Target: ADP-ribose pyrophosphatase YjhB, a NUDIX-family protein from Actinomycetes.

Target sequence: MPTPDFIRRLRAHIGQDLLWLIGVTAVVVDAERRVLLHRRADDGAWSTPGGIVEPGEQPAAALVREVEEETGVLVVCERIGGVSSEEPFTYANGDRVQFMDIAFRCRPVGGEARVDGDESLDVGWFPLDGLPPLSGTVLRRIRCAFAEGAAWFAAPDADPAPRAVPEAAPAPAPPVARPGGSGG

Starting binder, a 67-residue minibinder: MSEEEYEETKKTPEFEYYFSIVLKYYEQTGNKENAYEKAEILIFDADPEDRLAPEAALRYLKQLLAQ

Computed backbone of the complex, before any changes:
């Protein structure tokens, strides 16, 4: 996916210096309480769809646009689930960014999930008992979308959230004290 | 929940259902904090009167993984 024009223009002046951007992310929940996820082209990880707010654009408008572009699903925003900063990231080309993220709870109102082949390698609706591996940041966004009430925000002294990419880890040892296991 | 409620809840099929989900998620990801977040999602998804089982599953998972 091409870099937005406003970012290219900024980069002409600041090079690869840290650029602080506003991102929006959607937790889209259908009537069966499944969550819409897409598999990102840039890192192959499952995540909630979203993108960058462009100059002159309201955050909810950016979100609706990005979800449709990435997944084909038409949504309405119902509420803000939470706000956080993510830790800085350096793209492969050396450009440095840091996002402030606004996560929304959304519901689908039309369209059909489909792979766009550009920003998304795969798209699907996942029941909560069958979520694929997700980063802690994505899981927190989903939790905040299901926890009714005021938007969540990180404590003032918290570090920026980890990037919304699943951590790679070795398989854990089974817990020692699993109750009532079948003899195997 | 009280200790009595917790011990009784661990005997239910609903507890076994939720615990199996969050334990499997921990085994797939290698990340206990993420498995705890997954359990919290299941708690908030449940109707308030049905939350004992997923809450007990989270509590039991934390006890097992605290070692």
């Amino acid at each position: 996916m091409p870099t937005p024009d406003f970012i290219r223009r900024l980069r002409a002046h600041i090079g690869q210096d840290l650029l602080w951007l506003i991102g929006v992310t959607a937790v889209v929940v259908d009537a069966e309480r499944r969550v819409l996820l897409h598999r990102r082209a840039d890192d192959g990880a499952w995540s909630t769809p979203g993108g960058i707010v462009e100059p002159g654009e309201q955050p909810a408008a950016a979100l609706v646009r990005e979800v449709e572009e990435e997944t084909g699903v038409l949504v309405v925003c119902e509420r803000i689930g939470g706000v956080s900063s993510e830790e800085p990231f350096t793209y492969a080309n050396g450009d440095r960014v840091q996002f402030m993220d606004i996560a929304f709870r959304c519901r689908p109102v039309g369209g059909e999930a489909r792979v766009d082949g550009d920003e998304s390698l795969d798209v699907g609706w996942f029941p909560l008992d069958g979520l694929p591996p997700l980063s802690g940041t994505v899981l927190r966004r989903i939790r905040c979308a299901f926890a009714e009430g005021a938007a969540w925000f990180a404590a003032p002294d918290a570090d920026p959230a980890p990037r919304a990419v699943p951590e790679a880890a070795p398989a854990p040892a089974p817990p020692v004290a699993r109750p009532g296991g079948s003899g195997g | 929940m009280s200790e009595e409620e917790y011990e009784e809840t661990k005997k239910t099929p609903e507890f076994e259902y939720y615990f199996s989900i969050v334990l499997k998620y921990y085994e797939q990801t290698g990340n206990k904090e993420n498995a705890y977040e997954k359990a919290e999602i299941l708690i908030f998804d449940a109707d308030p009167e049905d939350r004992l089982a997923p809450e007990a599953a989270l509590r039991y998972l934390k006890q097992l993984l605290a070692q």

All structures and changes in binding described here were predicted, not measured.

## Tyr26, Glu27 and Glu37

The first parent (the best design so far) was the starting binder. This variant combined tyrosine 26 to glutamate, glutamate 27 to arginine and glutamate 37 to arginine. Binder residues 26 and 27, on helix 2, had no steady target contact. Glu37, on helix 3, packed against target Leu139, Arg140 and Arg143 and formed a salt bridge with Arg143. Toward the target, the variant was predicted to be much the weaker binder, so the parent stayed. No reliable placement on the target was predicted. Arg37 would probably have put positive charge beside two target arginines, but the three mutations were not separated.

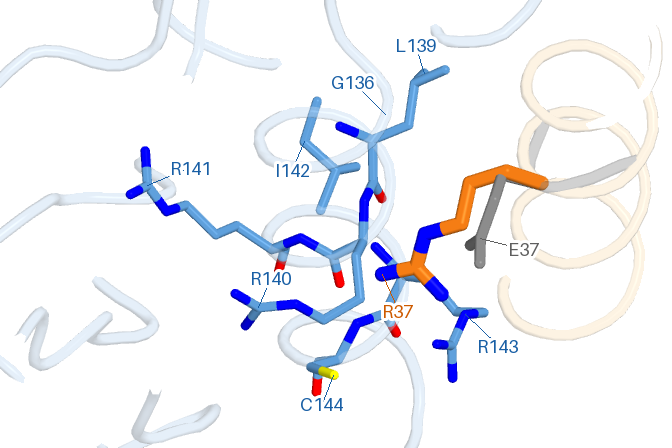
Glutamate 37 to arginine, laid onto the earlier design's pose, with the old side chain gray, the new one orange and target residues including Leu139, Arg140 and Arg143 blue. Here and below, any dashes link polar atoms that lie close in one sampled model; the text counts only contacts that most of the models share.

## Ala56

The next mutation was alanine 56 to glycine, on helix 4, where the alanine had no steady contact with the target. Taken alone, it was predicted to leave the variant binding about as tightly as the parent, which was kept. Gly56 made no steady contact either, in keeping with a position away from the interface.

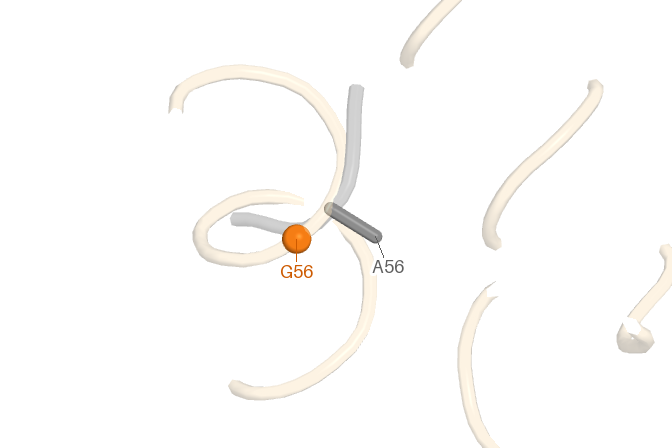
Alanine 56 to glycine, with no target residue close enough to be drawn.

## Gly30, Ile41 and Leu65

Three mutations were made together: glycine 30 to methionine, isoleucine 41 to arginine and leucine 65 to valine. Gly30, in a loop, and Leu65, on helix 4, had no steady target contact. Ile41, on helix 3, packed against target Leu128, Leu139, Ile142 and Arg143. The predicted consequence of the combination was severely weakened binding, and the parent stayed. Again the binder could not be placed with confidence. A charged arginine probably suited the largely nonpolar surroundings of position 41 poorly, though the other two mutations may have contributed.

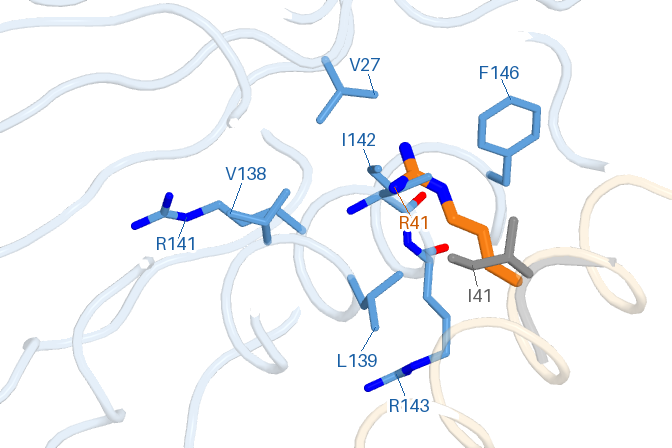
Isoleucine 41 to arginine, laid onto the earlier design's pose, with target residues including Leu139, Ile142, Arg143 and Phe146.

## Glu37 to serine

This variant carried only glutamate 37 to serine, replacing the side chain that packed against target Leu139, Arg140 and Arg143 and paired with Arg143. Following the mutation, the binder was expected to bind about as tightly as the parent, which was not replaced. Ser37 still touched Leu139 and made a hydrogen bond to Arg143, while binder Asp45 gained packing on target Arg33. The retained polar contact may have made up for the lost salt bridge.

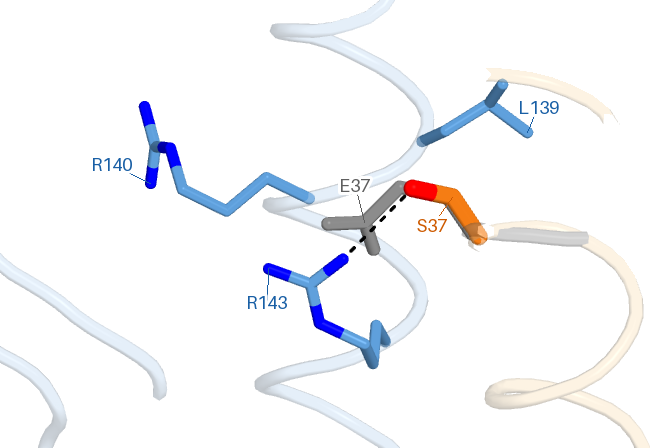
Glutamate 37 to serine, with target Leu139, Arg140 and Arg143.

## Glu27

Glutamate 27 to glutamine removed a negative charge from helix 2, at a position with no steady target contact. Toward the target, this variant was predicted to be the weaker binder, and the parent stayed. Gln27 made no steady contact either, so the contacts do not explain the loss.

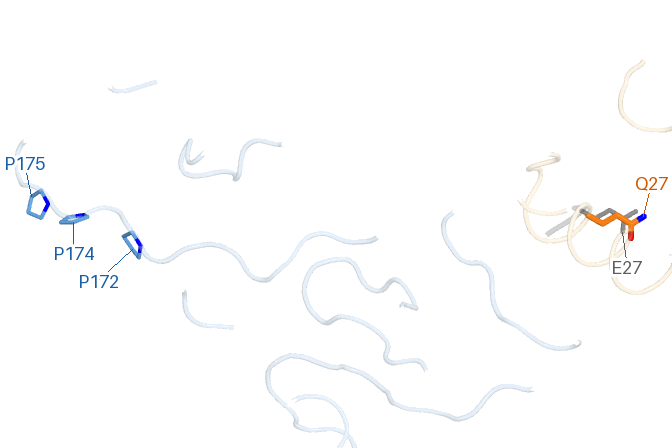
Glutamate 27 to glutamine, with target Pro172, Pro174 and Pro175.

## Glu37 to methionine

Glutamate 37 to methionine exchanged the same charged side chain, with its salt bridge to target Arg143, for a flexible nonpolar one. Taken alone, the mutation was predicted to make the binder hold the target more tightly than the parent, and this variant became the new parent. Met37 packed against target Gly136, Leu139, Arg140 and Arg143, although binder Ile41 lost its contact with Leu139. The likely gain was nonpolar packing, which seems to have outweighed the lost charge pairing.

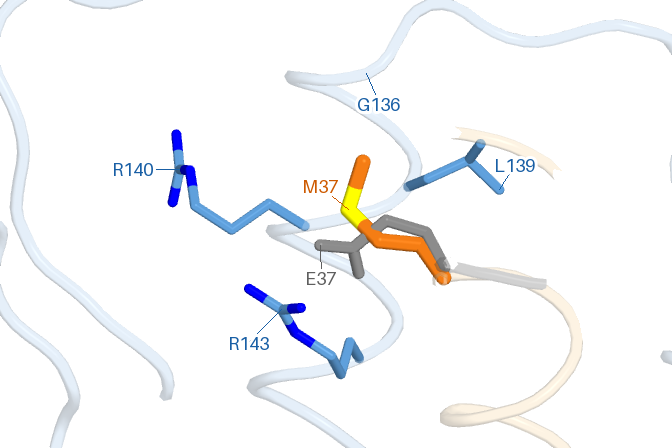
Glutamate 37 to methionine, with target Gly136, Leu139, Arg140 and Arg143.

## Lys38 to glutamate

With Met37 in place, the next mutation was lysine 38 to glutamate, on helix 3. The lysine side chain had hydrogen-bonded to the backbone of target Leu128 and packed against Leu131. The predicted consequence was severely weakened binding, and the parent stayed. The binder lost its confident placement. Reversing the charge close to target Asp129 probably introduced repulsion.

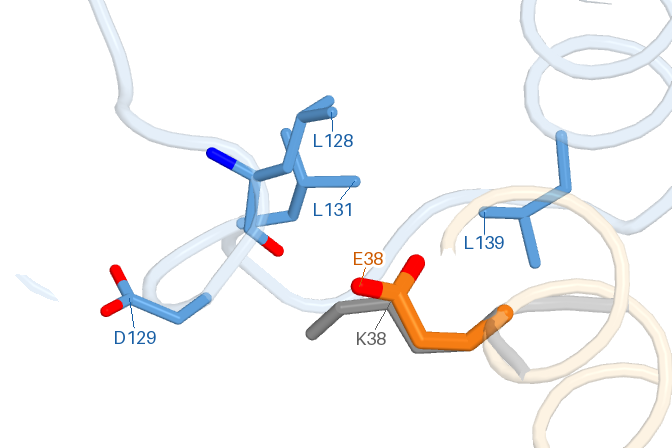
Lysine 38 to glutamate, laid onto the earlier design's pose, with target Leu128, Asp129, Leu131 and Leu139.

## Phe44 to leucine

Phenylalanine 44 to leucine changed a helix 3 side chain that packed against target Arg143, Phe146 and Ala147. Following this mutation, the binder was expected to bind more tightly than the parent, and it took the parent's place. Leu44 kept all three contacts, while binder Lys38 gained packing on Asp129 and Ile41 regained Leu139. The smaller side chain may have let its neighbours settle better, but the contacts do not prove it.

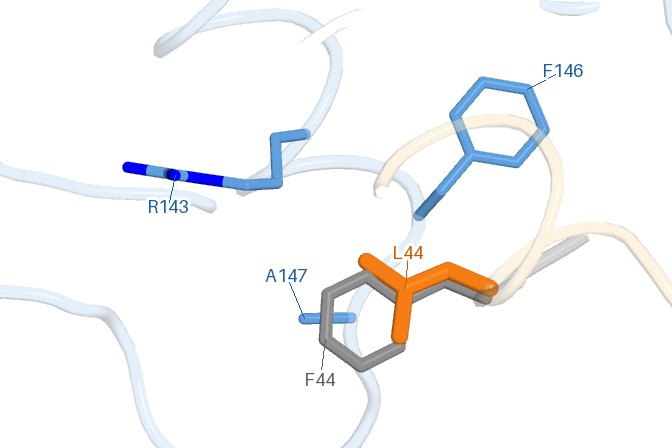
Phenylalanine 44 to leucine, with target Arg143, Phe146 and Ala147.

## Ile41 to glutamate

Isoleucine 41 to glutamate was tested alone, at the position that packed against target Leu128, Leu139, Ile142 and Arg143. Toward the target, this variant was predicted to be much the weaker binder, and the parent stayed. No dependable placement was found. Even with Arg143 nearby, a negative charge was probably costly among so many nonpolar side chains.

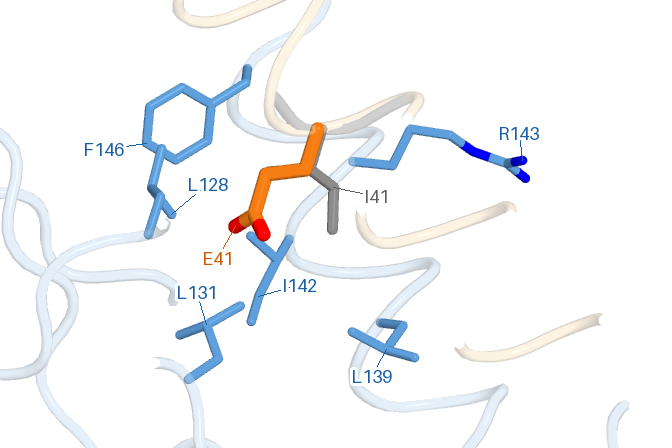
Isoleucine 41 to glutamate, laid onto the earlier design's pose, with target residues including Leu128, Leu139, Ile142 and Arg143.

## Tyr25 to histidine

Tyrosine 25 to histidine replaced a helix 2 side chain that hydrogen-bonded to the backbone of target Pro132 and Leu134 and packed against Pro132, Pro133 and Leu139. Taken alone, the mutation was predicted to make binding far less tight than the parent's, so the parent stayed. His25 kept only slight contact with Pro132, Pro133 and Leu139 and lost both hydrogen bonds. Nearby, binder Ile21 and Lys38 lost contact with Asp129, and Thr29 with Pro133, while Leu42 gained packing on Asp129. The smaller histidine probably could not replace tyrosine's combination of aromatic bulk and hydrogen bonding.

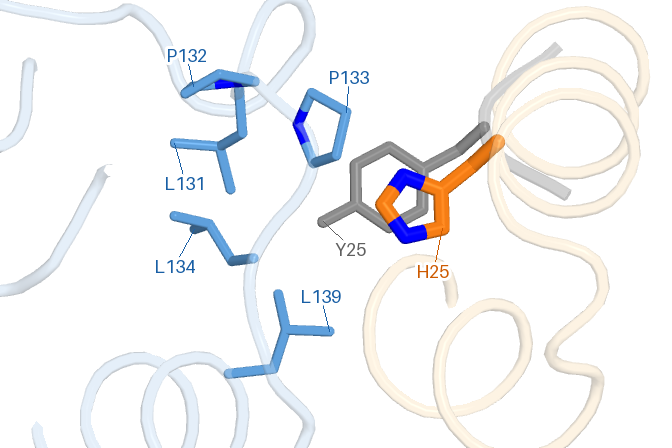
Tyrosine 25 to histidine, with target Leu131, Pro132, Pro133, Leu134 and Leu139.

## Glu40 to arginine

Glutamate 40 to arginine reversed the charge of a helix 3 residue that packed against target Arg143 and formed a salt bridge with it. The predicted consequence was severely weakened binding, and the parent was kept. Arg40 still packed against Arg143, but without the salt bridge. Binder Met37 also lost Gly136, and Asp45 lost its packing on Arg33. Repulsion between two arginines is the likely reason.

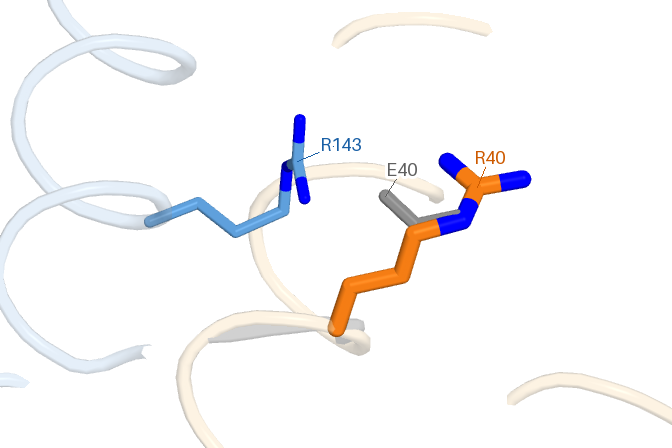
Glutamate 40 to arginine, with the old binder laid onto the new pose and target Arg143 drawn.

## Met37 to leucine

Methionine 37 to leucine compared two nonpolar side chains where methionine packed against target Gly136, Leu139, Arg140 and Arg143. Following the mutation, the binder was expected to bind about as tightly as the parent, which remained in place. Leu37 made the same four contacts, suggesting that either side chain can cover this surface.

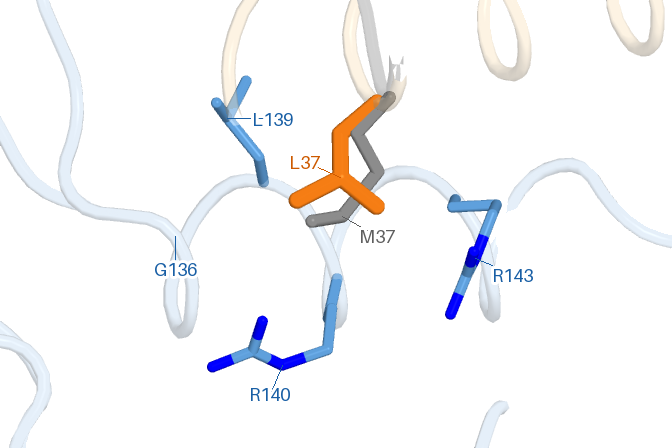
Methionine 37 to leucine, with target Gly136, Leu139, Arg140 and Arg143.

## Glu40 to glutamine

Glutamate 40 to glutamine removed the charge that paired with target Arg143 but kept a polar side chain of similar size. Toward the target, this variant was predicted to be neither clearly stronger nor clearly weaker, and the parent stayed. Gln40 packed against Arg143 and hydrogen-bonded to it, while binder Asp45 lost its packing on Arg33. The hydrogen bond may have compensated for the missing salt bridge.

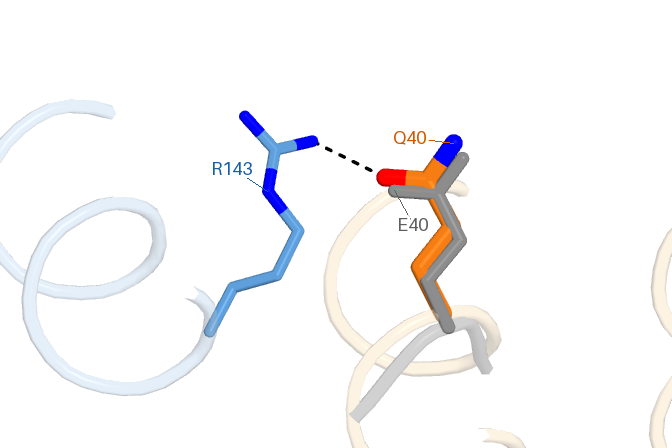
Glutamate 40 to glutamine, with target Arg143.

## Asp45

Aspartate 45 to alanine shortened a helix 3 side chain that formed a salt bridge with target Arg33 and packed against Arg33, Leu128 and Phe146. Taken alone, the mutation was predicted to leave binding about as tight as the parent's, and the parent was retained. Ala45 still packed against Phe146, and its backbone hydrogen-bonded to Arg33. The salt bridge therefore appears to have added little.

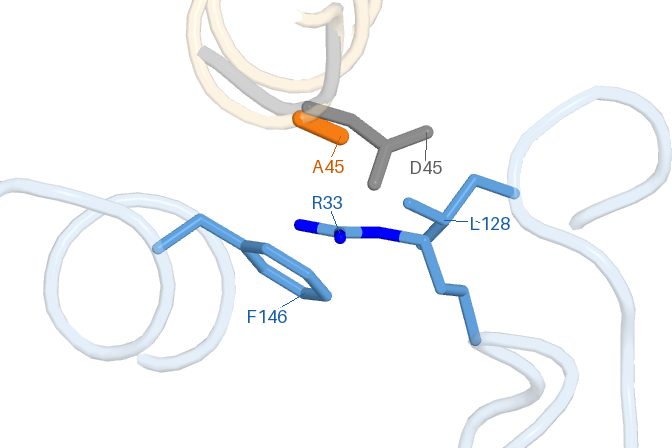
Aspartate 45 to alanine, with target Arg33, Leu128 and Phe146.

## Ile21, Lys38 and Asp50

This variant combined isoleucine 21 to valine, lysine 38 to leucine and aspartate 50 to asparagine. Ile21, on helix 2, packed against target Asp129. Lys38 hydrogen-bonded to the backbone of Leu128 and packed against Asp129 and Leu131. Asp50, in a loop, had no steady target contact. The predicted consequence of the combination was strengthened binding, and it became the new parent. Val21 kept its contact with Asp129, Leu38 touched Leu128 and Leu131 only lightly, and Asn50 made no steady contact. The contacts do not explain the gain, nor can it be assigned to one mutation.

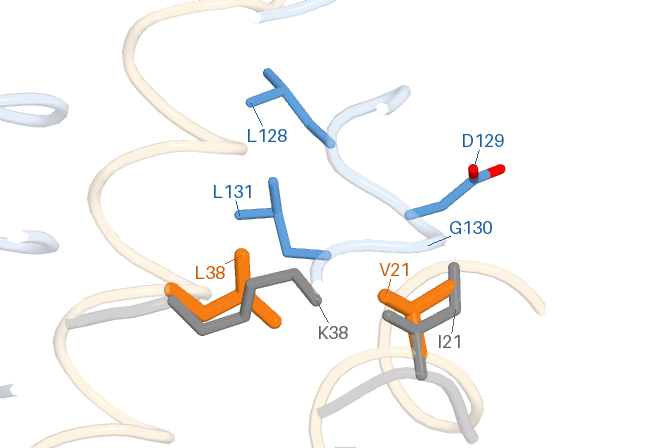
Lysine 38 to leucine and isoleucine 21 to valine, with target Leu128, Asp129, Gly130 and Leu131.

## Val21, Tyr25 and Gly30

Three mutations were combined: valine 21 to asparagine, tyrosine 25 to tryptophan and glycine 30 to tyrosine. Val21 packed against target Asp129. Tyr25 packed against Leu131, Pro133 and Leu139 and hydrogen-bonded to the backbone of Pro132 and Leu134. Gly30 had no steady contact. Following these mutations, the binder was expected to bind far less tightly, and the parent stayed. The pose shifted: Asn21 and Trp25 lost steady contact, as did binder Tyr17 with Asp129 and Thr29 with Pro133. New contacts included a hydrogen bond from the Tyr30 side chain to the backbone of Leu131 and a salt bridge between binder Glu3 and target Arg143. Bulkier tryptophan may have fitted poorly in tyrosine's place, but the combination hides its separate effect.

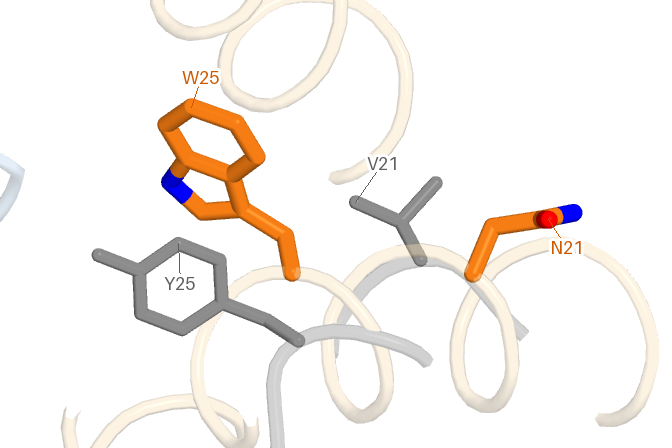
Tyrosine 25 to tryptophan and valine 21 to asparagine, with the old binder laid onto the new pose and no target residue close enough to be drawn.

## Leu38, Glu40 and Leu44

This variant joined leucine 38 to glutamine, glutamate 40 to isoleucine and leucine 44 to valine, all on helix 3. Leu38 lightly touched target Leu128 and Leu131, Glu40 packed against and formed a salt bridge with Arg143, and Leu44 packed against Phe146 and Ala147. Toward the target, the variant was predicted to be much the weaker binder, and the parent stayed. Gln38 hydrogen-bonded to the backbone of Leu128, Ile40 kept only packing on Arg143, and Val44 lost Ala147. Binder Met37 also lost Arg140, while Leu42 gained Asp129. Lost polar pairing at 40 and reduced packing at 44 may both have mattered, but neither was isolated.

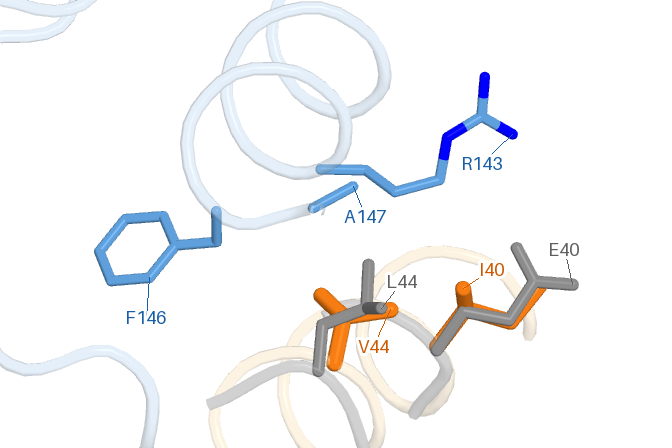
Leucine 44 to valine and glutamate 40 to isoleucine, with target Arg143, Phe146 and Ala147.

## The final design

The best design overall was the variant carrying valine 21, leucine 38 and asparagine 50, together with the earlier methionine 37 and leucine 44. It was predicted to bind far more tightly than the starting binder.

Final binder: MSEEEYEETKKTPEFEYYFSVVLKYYEQTGNKENAYMLAEILILDADPENRLAPEAALRYLKQLLAQ

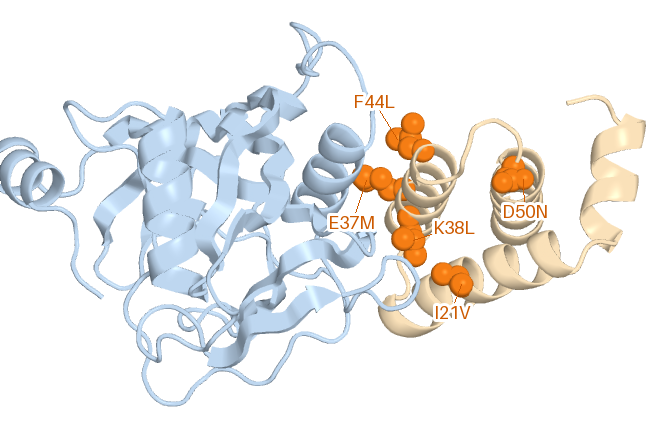
The whole final complex, with the target pale blue, the binder pale orange and the side chains that differ from the start shown as orange spheres.

## What this target wants from a binder

The predictions favor keeping tyrosine at binder position 25, where it packs against target Leu131, Pro133 and Leu139 and hydrogen-bonds to the loop backbone. Histidine alone was costly there, and tryptophan appeared only in a poor combination. Position 41 favors a nonpolar side chain such as isoleucine against Leu128, Leu139, Ile142 and Phe146. Glutamate was costly there, and arginine fared badly alongside other mutations.

At position 37, methionine or leucine suits the surface formed by Gly136, Leu139, Arg140 and Arg143. Glutamate and serine were tolerated but predicted to be weaker choices. Position 40 favors glutamate or glutamine beside Arg143, while arginine is best avoided. Isoleucine there remains uncertain because it was never tested alone.

Leucine is favored over phenylalanine at position 44, near Phe146 and Ala147; valine remains unresolved. At position 38, glutamate should be avoided near Asp129. Leucine belonged to an improved combination and glutamine to a poor one, so neither has a clear effect of its own. The Asp45 salt bridge to Arg33 seems dispensable. Glu27 is better kept, although its contacts do not show why.